Nanobody variants against PqqD

The target is pyrroloquinoline quinone biosynthesis protein PqqD from Bacillus.

Target sequence: MKGTISEFSRIIVKPGTIISEFEGEAVLLNIPQGIYYGIDEVGLEIWKLIVEKNSLGVIKTYLVNNYDITQKELSNDIERFIENLYEKGLIEIK

Starting nanobody (VHH), numbered sequentially along the chain: EVQLVESGGGLVEAGGSLRLSCVASGLTISSYAMAWFRQVPGQEREFVSHIFAGSSFTYYADSVKGRFTISRDNAKNAMYLQMNELKPDDTAVYYCAAIRPRFYEILNPNDYDFWGQGTQVTVSS

Predicted structure:
């Protein structure tokens, strides 16, 4: 699953991960691992869109429309974030 | 170029206090999550405390909770660690660390991108 994820990829949160928000930033706790992850405001928006079962393409379109940076840079950041979630075992990609 | 510079270490008797400073250049600390780690020779770096970039939420290792306080002063581009009720077991080199906080393991030193050179804290009994 390394490398490019399809725009139509279905991203599913694995059970046992909970989130606590702190003024726009958040901690994700994966209970089976016992690991605390920090995420920033953009990461929190991505996480919420994943929980709402949006495809990668929809997530990218939403965030590009709400930020004043190049589409390529934001698309790469979103993909990297999702790949990191997958590598840490927090999501499945189908 | 990013630099993090720790200061305020030294020799102190058990029960005493020290205040560590971490002054940043080349980055604006209000955009970074910041942490203190410490290391005893021959051991791995140990998490001490963490502060989020934007929020005032702080997190502490159990061994220092209630005795240590992390804070930041964005105007001075500096982070601090107030260490009270120091014990010989607190003897270590203390490092400040920073990461741009997209996604990271809060307790894992390997996730932090920028590091200071460290300041020695020695607590005598």
């Amino acid at each position: 699953m390394k490398g490019t994820i399809s725009e139509f990829s279905r991203i599913i949160v694995k059970p046992g991960t909970i989130i606590s928000e702190f003024e726009g930033e958040a901690v994700l706790l994966n209970i089976p691992q016992g690991i605390y992850y920090g995420i920033d405001e953009v990461g929190l928006e991505i996480w919420k869109l994943i929980v709402e079962k949006n495809s990668l393409g929809v997530i990218k379109t939403y965030l590009v429309n709400n930020y004043d940076i190049t589409q390529k840079e934001l698309s790469n950041d979103i993909e990297r974030f999702i790949e990191n979630l997958y590598e840490k075992g927090l999501i499945e990609i189908k | 170029e990013v630099q993090l510079v720790e200061s305020g270490g030294g020799l102190v008797e058990a029960g005493g206090s020290l205040r560590l400073s971490c002054v940043a250049s080349g980055l604006t600390i209000s955009s970074y999550a910041m942490a203190w780690f410490r290391q005893v020779p021959g051991q791995e770096r140990e998490f001490v405390s963490h502060i989020f970039a934007g929020s005032s939420f702080t997190y502490y290792a159990d061994s220092v909770k209630g005795r240590f306080t992390i804070s930041r002063d964005n105007a001075k581009n500096a982070m601090y660690l107030q260490m009270n009720e120091l014990k010989p077991d607190d003897t270590a080199v203390y490092y400040c660390a920073a990461i741009r906080p997209r996604f990271y393991e809060i307790l894992n030193p390997n996730d932090y991108d920028f590091w200071g050179q460290g300041t020695q804290v020695t607590v005598s009994s």

All structures and effects described here come from computational prediction, and none has been measured in an assay.

Variant 1. P101A, in CDR3 of the nanobody, is expected to enhance affinity over the starting design. The proline lies against D40, in a target loop, and forms a backbone-to-backbone hydrogen bond with it, whereas alanine only grazes D40. The gains appear in CDR2, where the binder's F52 trades contact with target F22 for contact with G38 and its S56 acquires a backbone hydrogen bond to target E23. Removing the rigid proline ring may let the two binder loops settle better against the target. P101A is carried forward, and this variant becomes the running best.

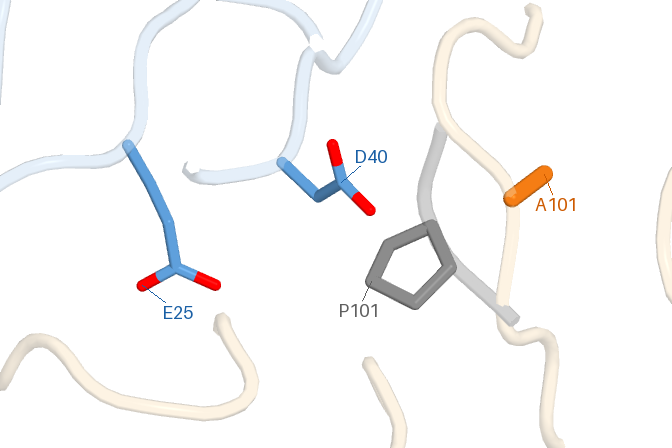
P101A near target E25 and D40, with the old side chain in gray, the new one in orange and target residues in blue. Here and below, any dashes link polar atoms that lie close in one sampled model; a bond that most other predictions lack is treated as absent in the text.

Variant 2. R102S, in CDR3, leaves predicted affinity about the same. The arginine forms salt bridges with target D40 and D77 and rests against V42, G43 and F81. Serine keeps the backbone hydrogen bond with D40 and the contact with F81, and replaces the salt bridges with a hydrogen bond to D40. A positive charge therefore seems dispensable here, provided perhaps that a polar group still engages D40. The running best retains R102.

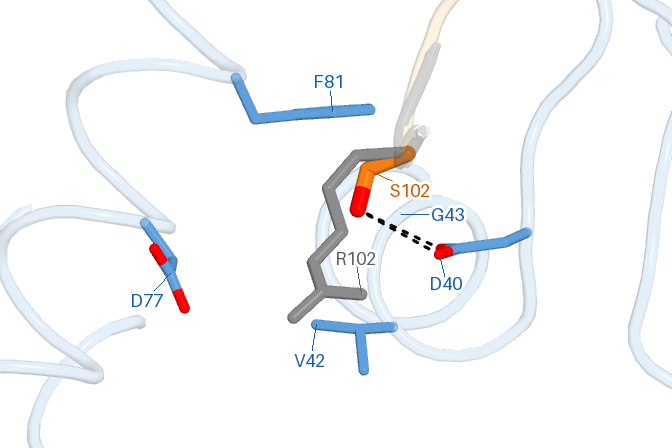
R102S with target D40, V42, G43, D77 and F81.

Variant 3. I106R+L107I, both in CDR3, is expected to reduce affinity sharply. The binder's I106 covers V27, Y36, Y37 and G38 on the target's strands and pairs its backbone with Y36. Arginine retains V27 and G38 but loses both tyrosines, including that backbone bond. At position 107, a marginal contact with Y36 disappears. A charged group on this largely nonpolar patch is a plausible cause, although the two mutations are not separated. Neither is kept.

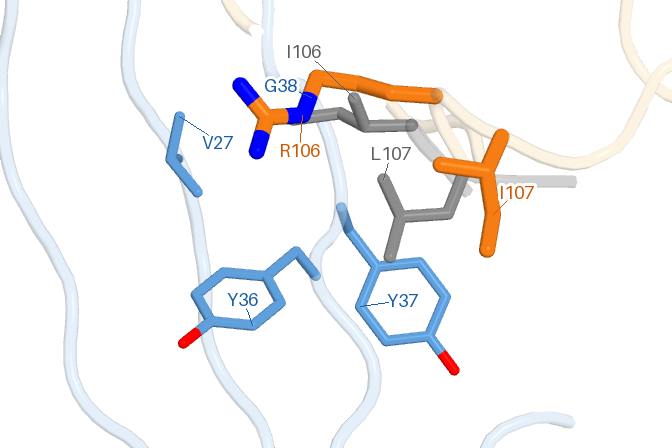
I106R+L107I with target V27, Y36, Y37 and G38.

Variant 4. With Y104L, in CDR3, a large drop in affinity is expected. Tyrosine and leucine both form a backbone hydrogen bond with target G38, but only tyrosine also lies against that residue. Glycine has no side chain, so it leaves a flat stretch of strand that suits an aromatic ring better than a branched aliphatic group. The binder's L107 gains contact with target Y36, but G54, S55 and S56 lose their backbone hydrogen bonds to target E25 and E23. This suggests that Y104 also helps hold CDR2 in place, and it is retained.

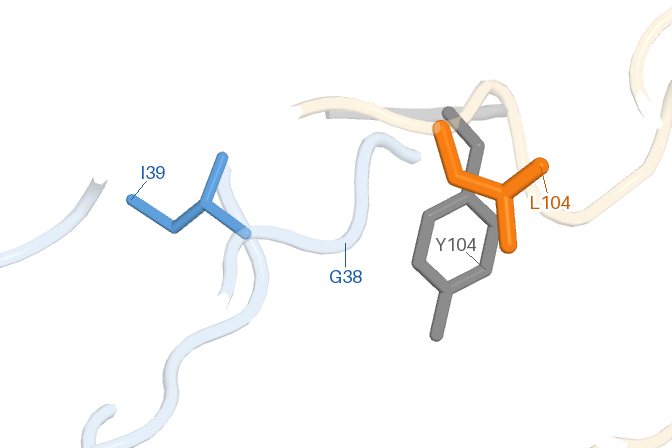
Y104L with target G38 and I39.

Variant 5. F57W, in CDR2, makes no appreciable difference to predicted affinity. Phenylalanine rests on F22 in a target strand, and the larger tryptophan keeps this contact while extending to V27. Either aromatic side chain appears adequate, and the extra reach brings no evident benefit. The running best keeps F57.

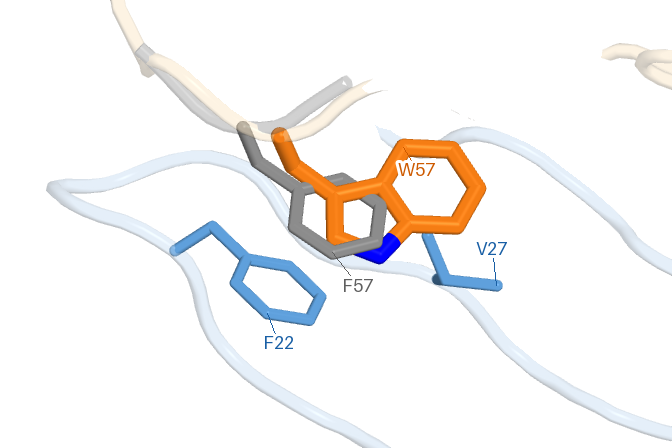
F57W with target F22 and V27.

Variant 6. The CDR2 pair F52V+S55K is expected to reduce affinity. The binder's F52 spans target E25, A26, V27 and G38, while the shorter valine only brushes E25. S55 sits against target F22 and E23 and makes a backbone hydrogen bond to E25. Lysine holds no stable contact, despite the acidic residues nearby, and the neighboring bond from binder S56 to E23 is also lost. Both positions give up contacts, so the decline cannot be assigned to either alone. The pair is discarded.

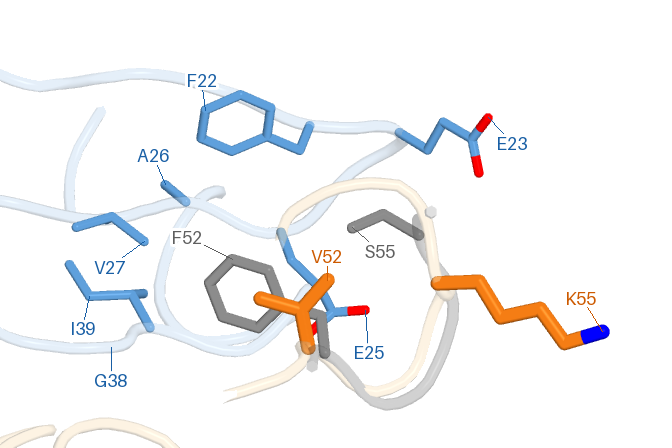
F52V+S55K with target F22, E23, E25, A26, V27 and G38.

Variant 7. Predicted affinity is essentially unchanged by S56I, in CDR2. The backbone hydrogen bond from position 56 to E23, in a target loop, gives way to a faint contact with the same residue. That bond, which first appeared with P101A, therefore seems to contribute little and is unlikely to account for the earlier gain by itself. S56 stays.

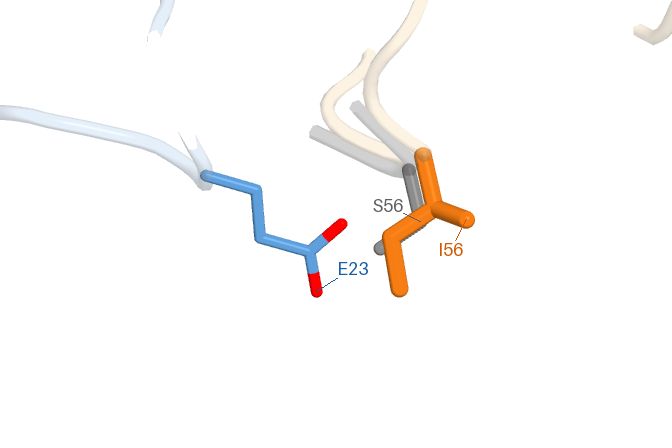
S56I with target E23.

Variant 8. Y59R, in CDR2, is expected to have little effect on affinity. Tyrosine and arginine both lie against target Y36, which is reasonable because the flat guanidinium group of arginine can stack on an aromatic ring. The binder's F52 loses its contact with target G38 at no apparent cost. The running best is unchanged.

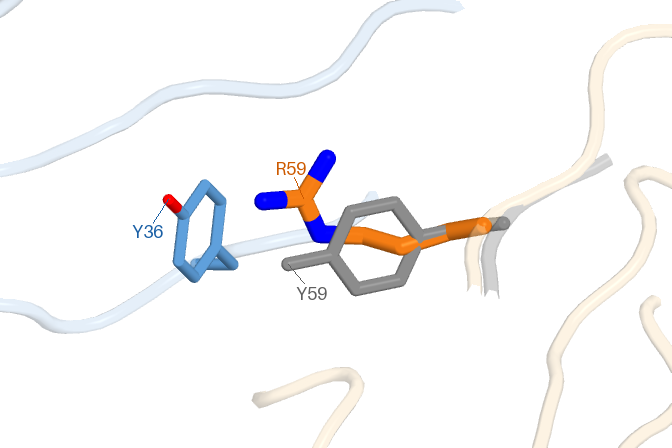
Y59R with target Y36.

Variant 9. I106K, alone in CDR3, is expected to reduce affinity. Lysine preserves the isoleucine's contacts with target V27, Y36, Y37 and G38, as well as the backbone bond with Y36. Elsewhere, the binder's F52 loses G38 and S56 loses E23, but each of these losses is tolerated in other variants. The contacts thus do not explain the result. A likely reason is that lysine brings a charge to a nonpolar surface without gaining an acidic partner, which would also fit the arginine in variant 3. I106 is retained.

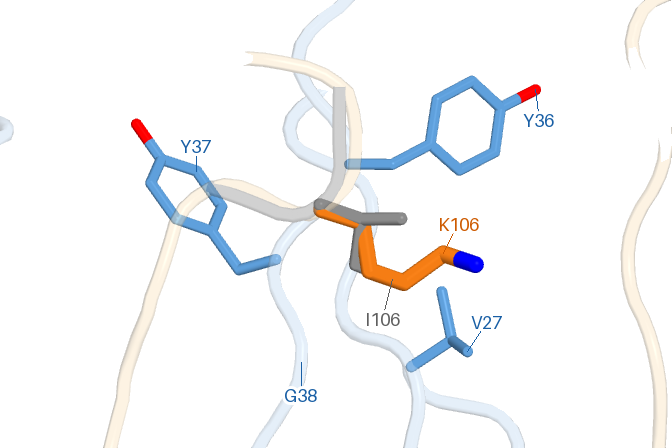
I106K with target V27, Y36, Y37 and G38.

Variant 10. For F52K, in CDR2, the expected reduction in affinity is large. The variant cannot be placed on the target with confidence, so its contacts are unknown. The phenylalanine it replaces covers target E25, A26, V27 and G38, a mostly nonpolar surface. Lysine might in principle pair with E25, but it lacks a broad hydrophobic face. Together with the valine in variant 6, this suggests that the position needs a large nonpolar side chain. F52 remains.

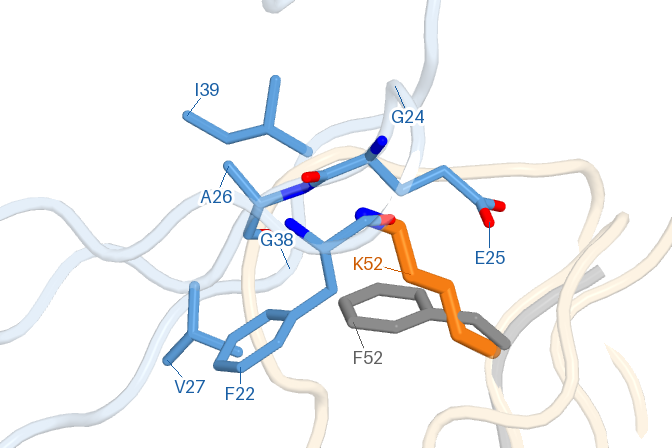
F52K, laid onto the pose of the earlier design, with target F22, E25, A26, V27 and G38.

Variant 11. A53S+E105P, with one mutation in CDR2 and one in CDR3, is expected to lower affinity. Position 53 still hydrogen-bonds to target E25, though no longer through the backbone. The binder's E105 lies against target I35 and Y37 and forms a salt bridge with K88 on a helix, and proline keeps only Y37. Nearby, binder R102 gains packing against D40 while F103 loses N84. The missing salt bridge or the constraint that proline places on the loop could be responsible, but an effect of A53S cannot be excluded. Neither mutation is adopted.

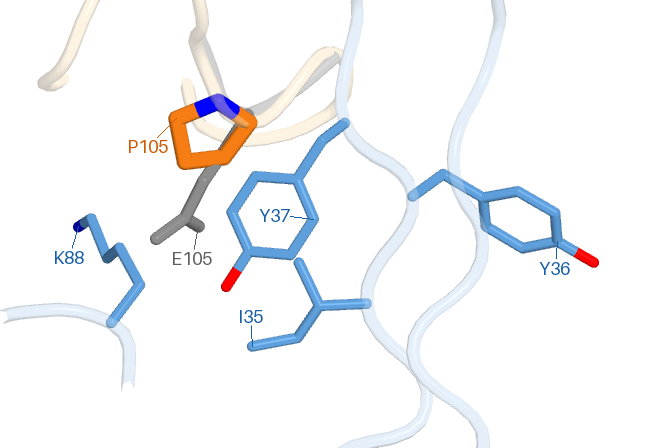
E105P with target I35, Y36, Y37 and K88.

Variant 12. G54N+I106Y, in CDR2 and CDR3 respectively, leaves expected affinity close to that of the running best. Asparagine keeps the backbone hydrogen bond from position 54 to target E25 and adds a hydrogen bond to E41, on a helix. Tyrosine covers the same V27, Y36, Y37 and G38 patch as isoleucine but loses the backbone bond with Y36. A large uncharged residue seems acceptable at 106, although a gain at one position could be masking a loss at the other. The pair is not carried forward.

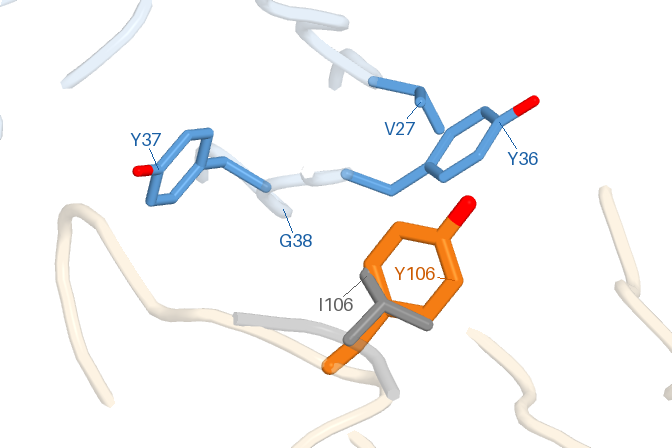
I106Y with target V27, Y36, Y37 and G38.

Variant 13. G54L+R102H, again in CDR2 and CDR3, is expected to enhance affinity. Leucine keeps the backbone bond to target E25 and, unlike glycine, supplies a side chain that lies against E25 and E41, presumably along their carbon stems. The binder's S55 gains a further hydrogen bond to E25, while S56 loses its bond to E23. Histidine gives up the arginine's salt bridges and its contact with G43, but keeps the backbone bond with D40, adds a hydrogen bond to it, and fits against D40, V42, D77 and F81. Its compact polar ring may suit this mix of acidic and hydrophobic residues. The benefit cannot be divided between the two mutations, and both join P101A in the new running best.

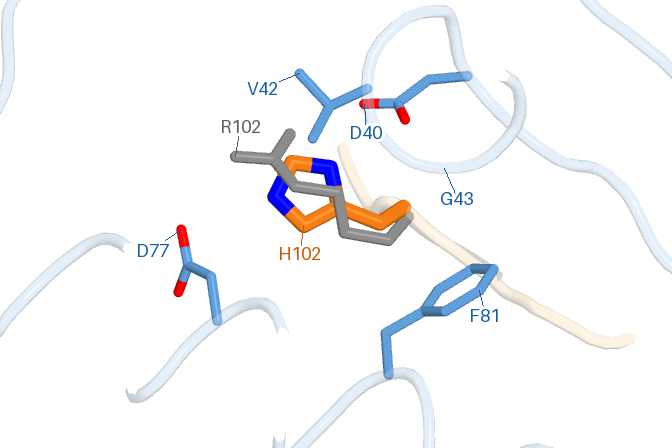
R102H with target D40, V42, G43, D77 and F81.

Variant 14. Affinity is expected to fall with H102V, in CDR3. Valine retains the backbone bond with target D40 and contacts with D40 and F81, but it no longer reaches V42 or D77 and cannot hydrogen-bond through its side chain. Size alone is an unlikely explanation, since the small serine matches arginine in variant 2. Arginine, serine and histidine all offer D40 a polar partner, which appears to be the feature that matters. H102 is kept.

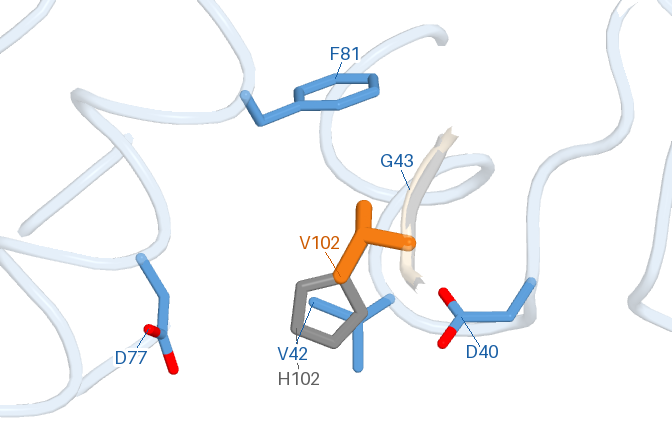
H102V with target D40, V42, G43, D77 and F81.

Variant 15. The CDR3 pair Y104S+I106Y is expected to reduce affinity greatly. Serine keeps the backbone bond with target G38 but loses the packing supplied by the ring. Tyrosine at 106 again covers V27 and Y36 through G38 without the backbone bond to Y36. A new hydrogen bond from binder H102 to target D77 does not compensate. Y104S is the likelier cause, because Y104L alone is very costly and I106Y is tolerated alongside G54N, but this variant does not isolate it. Both mutations are dropped.

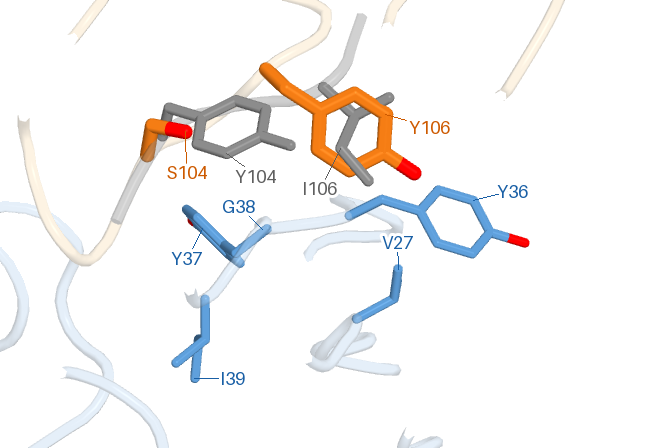
Y104S+I106Y with target V27, Y36, Y37, G38 and I39.

Variant 16. A53V+I106G, in CDR2 and CDR3, brings a steep decline in expected affinity. Valine keeps the backbone bond from position 53 to target E25 and adds packing there, although binder S55 loses its extra hydrogen bond to E25. Glycine preserves the backbone bond with target Y36 but leaves the V27 and Y36 through G38 patch without the isoleucine's cover, and binder L107 picks up only Y36. The lost hydrophobic packing is the more plausible cause, though A53V may contribute. The running best stands.

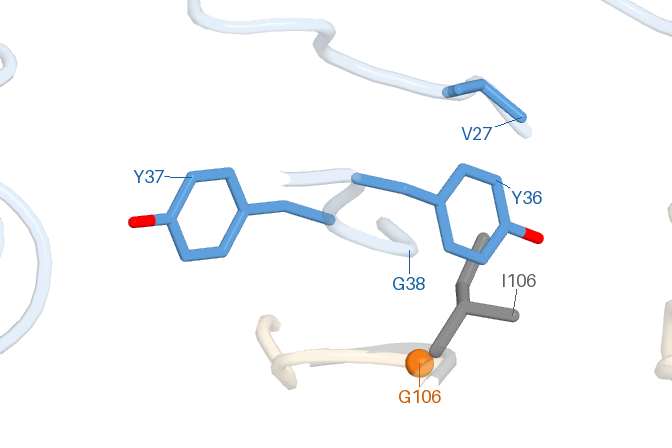
I106G with target V27, Y36, Y37 and G38.

Variant 17. F103H, in CDR3, is expected to reduce affinity substantially. The phenylalanine occupies a largely hydrophobic pocket formed by target Y37 on a strand, F81, N84, L85 and K88 on a helix, and L90 in a loop. Histidine keeps F81, N84 and L85 and adds a hydrogen bond to N84, but loses Y37, K88 and L90. The smaller, more polar ring apparently fills the pocket too poorly for the hydrogen bond to make up the difference. F103 is retained.

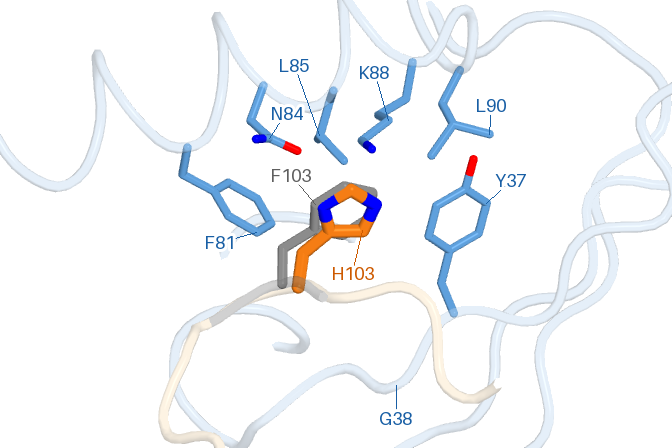
F103H with target Y37, F81, N84, L85, K88 and L90.

The best design overall is variant 13, which carries G54L+P101A+R102H. Its interface is modelled with confidence, and its predicted affinity is far higher than that of the starting nanobody.

Final sequence: EVQLVESGGGLVEAGGSLRLSCVASGLTISSYAMAWFRQVPGQEREFVSHIFALSSFTYYADSVKGRFTISRDNAKNAMYLQMNELKPDDTAVYYCAAIRAHFYEILNPNDYDFWGQGTQVTVSS

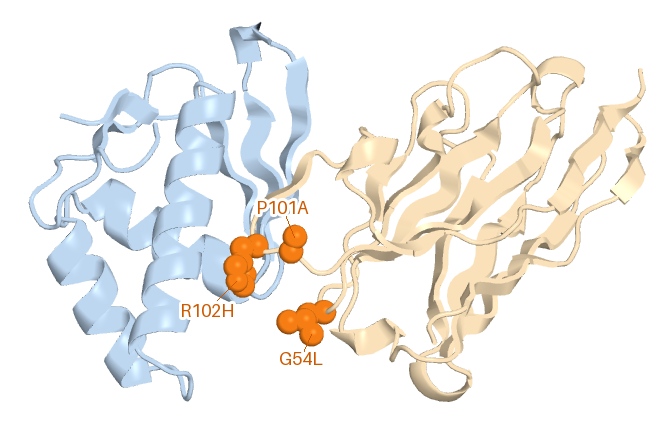
The final complex, with the target in pale blue, the binder in pale orange and the side chains of G54L+P101A+R102H as orange spheres.

Against PqqD, the predictions favor a binder that follows the backbone from target Y36 to D40 with CDR3 and covers the adjoining surface with large, uncharged side chains. Binder F103 fills the pocket between target Y37 and the helix bearing F81 and L85. Y104 lies over G38, I106 covers V27 and Y36 through G38, and F52 spans E25 through V27 and G38. Aromatic residues are preferred at 52, 103 and 104, and a bulky uncharged residue at 106.

Around this core, the predictions favor alanine over proline at binder position 101 and a side chain at 102 that can hydrogen-bond to target D40, with histidine and L54 favored as a pair. The best design also retains the salt bridge from E105 to target K88 and the backbone bonds from positions 53 to 55 to target E25. Positions 56, 57 and 59 tolerate the replacements tried. The changes to avoid are positive charge at 52 or 106, smaller side chains in the core, a polar ring at 103 and a purely nonpolar residue such as valine at 102.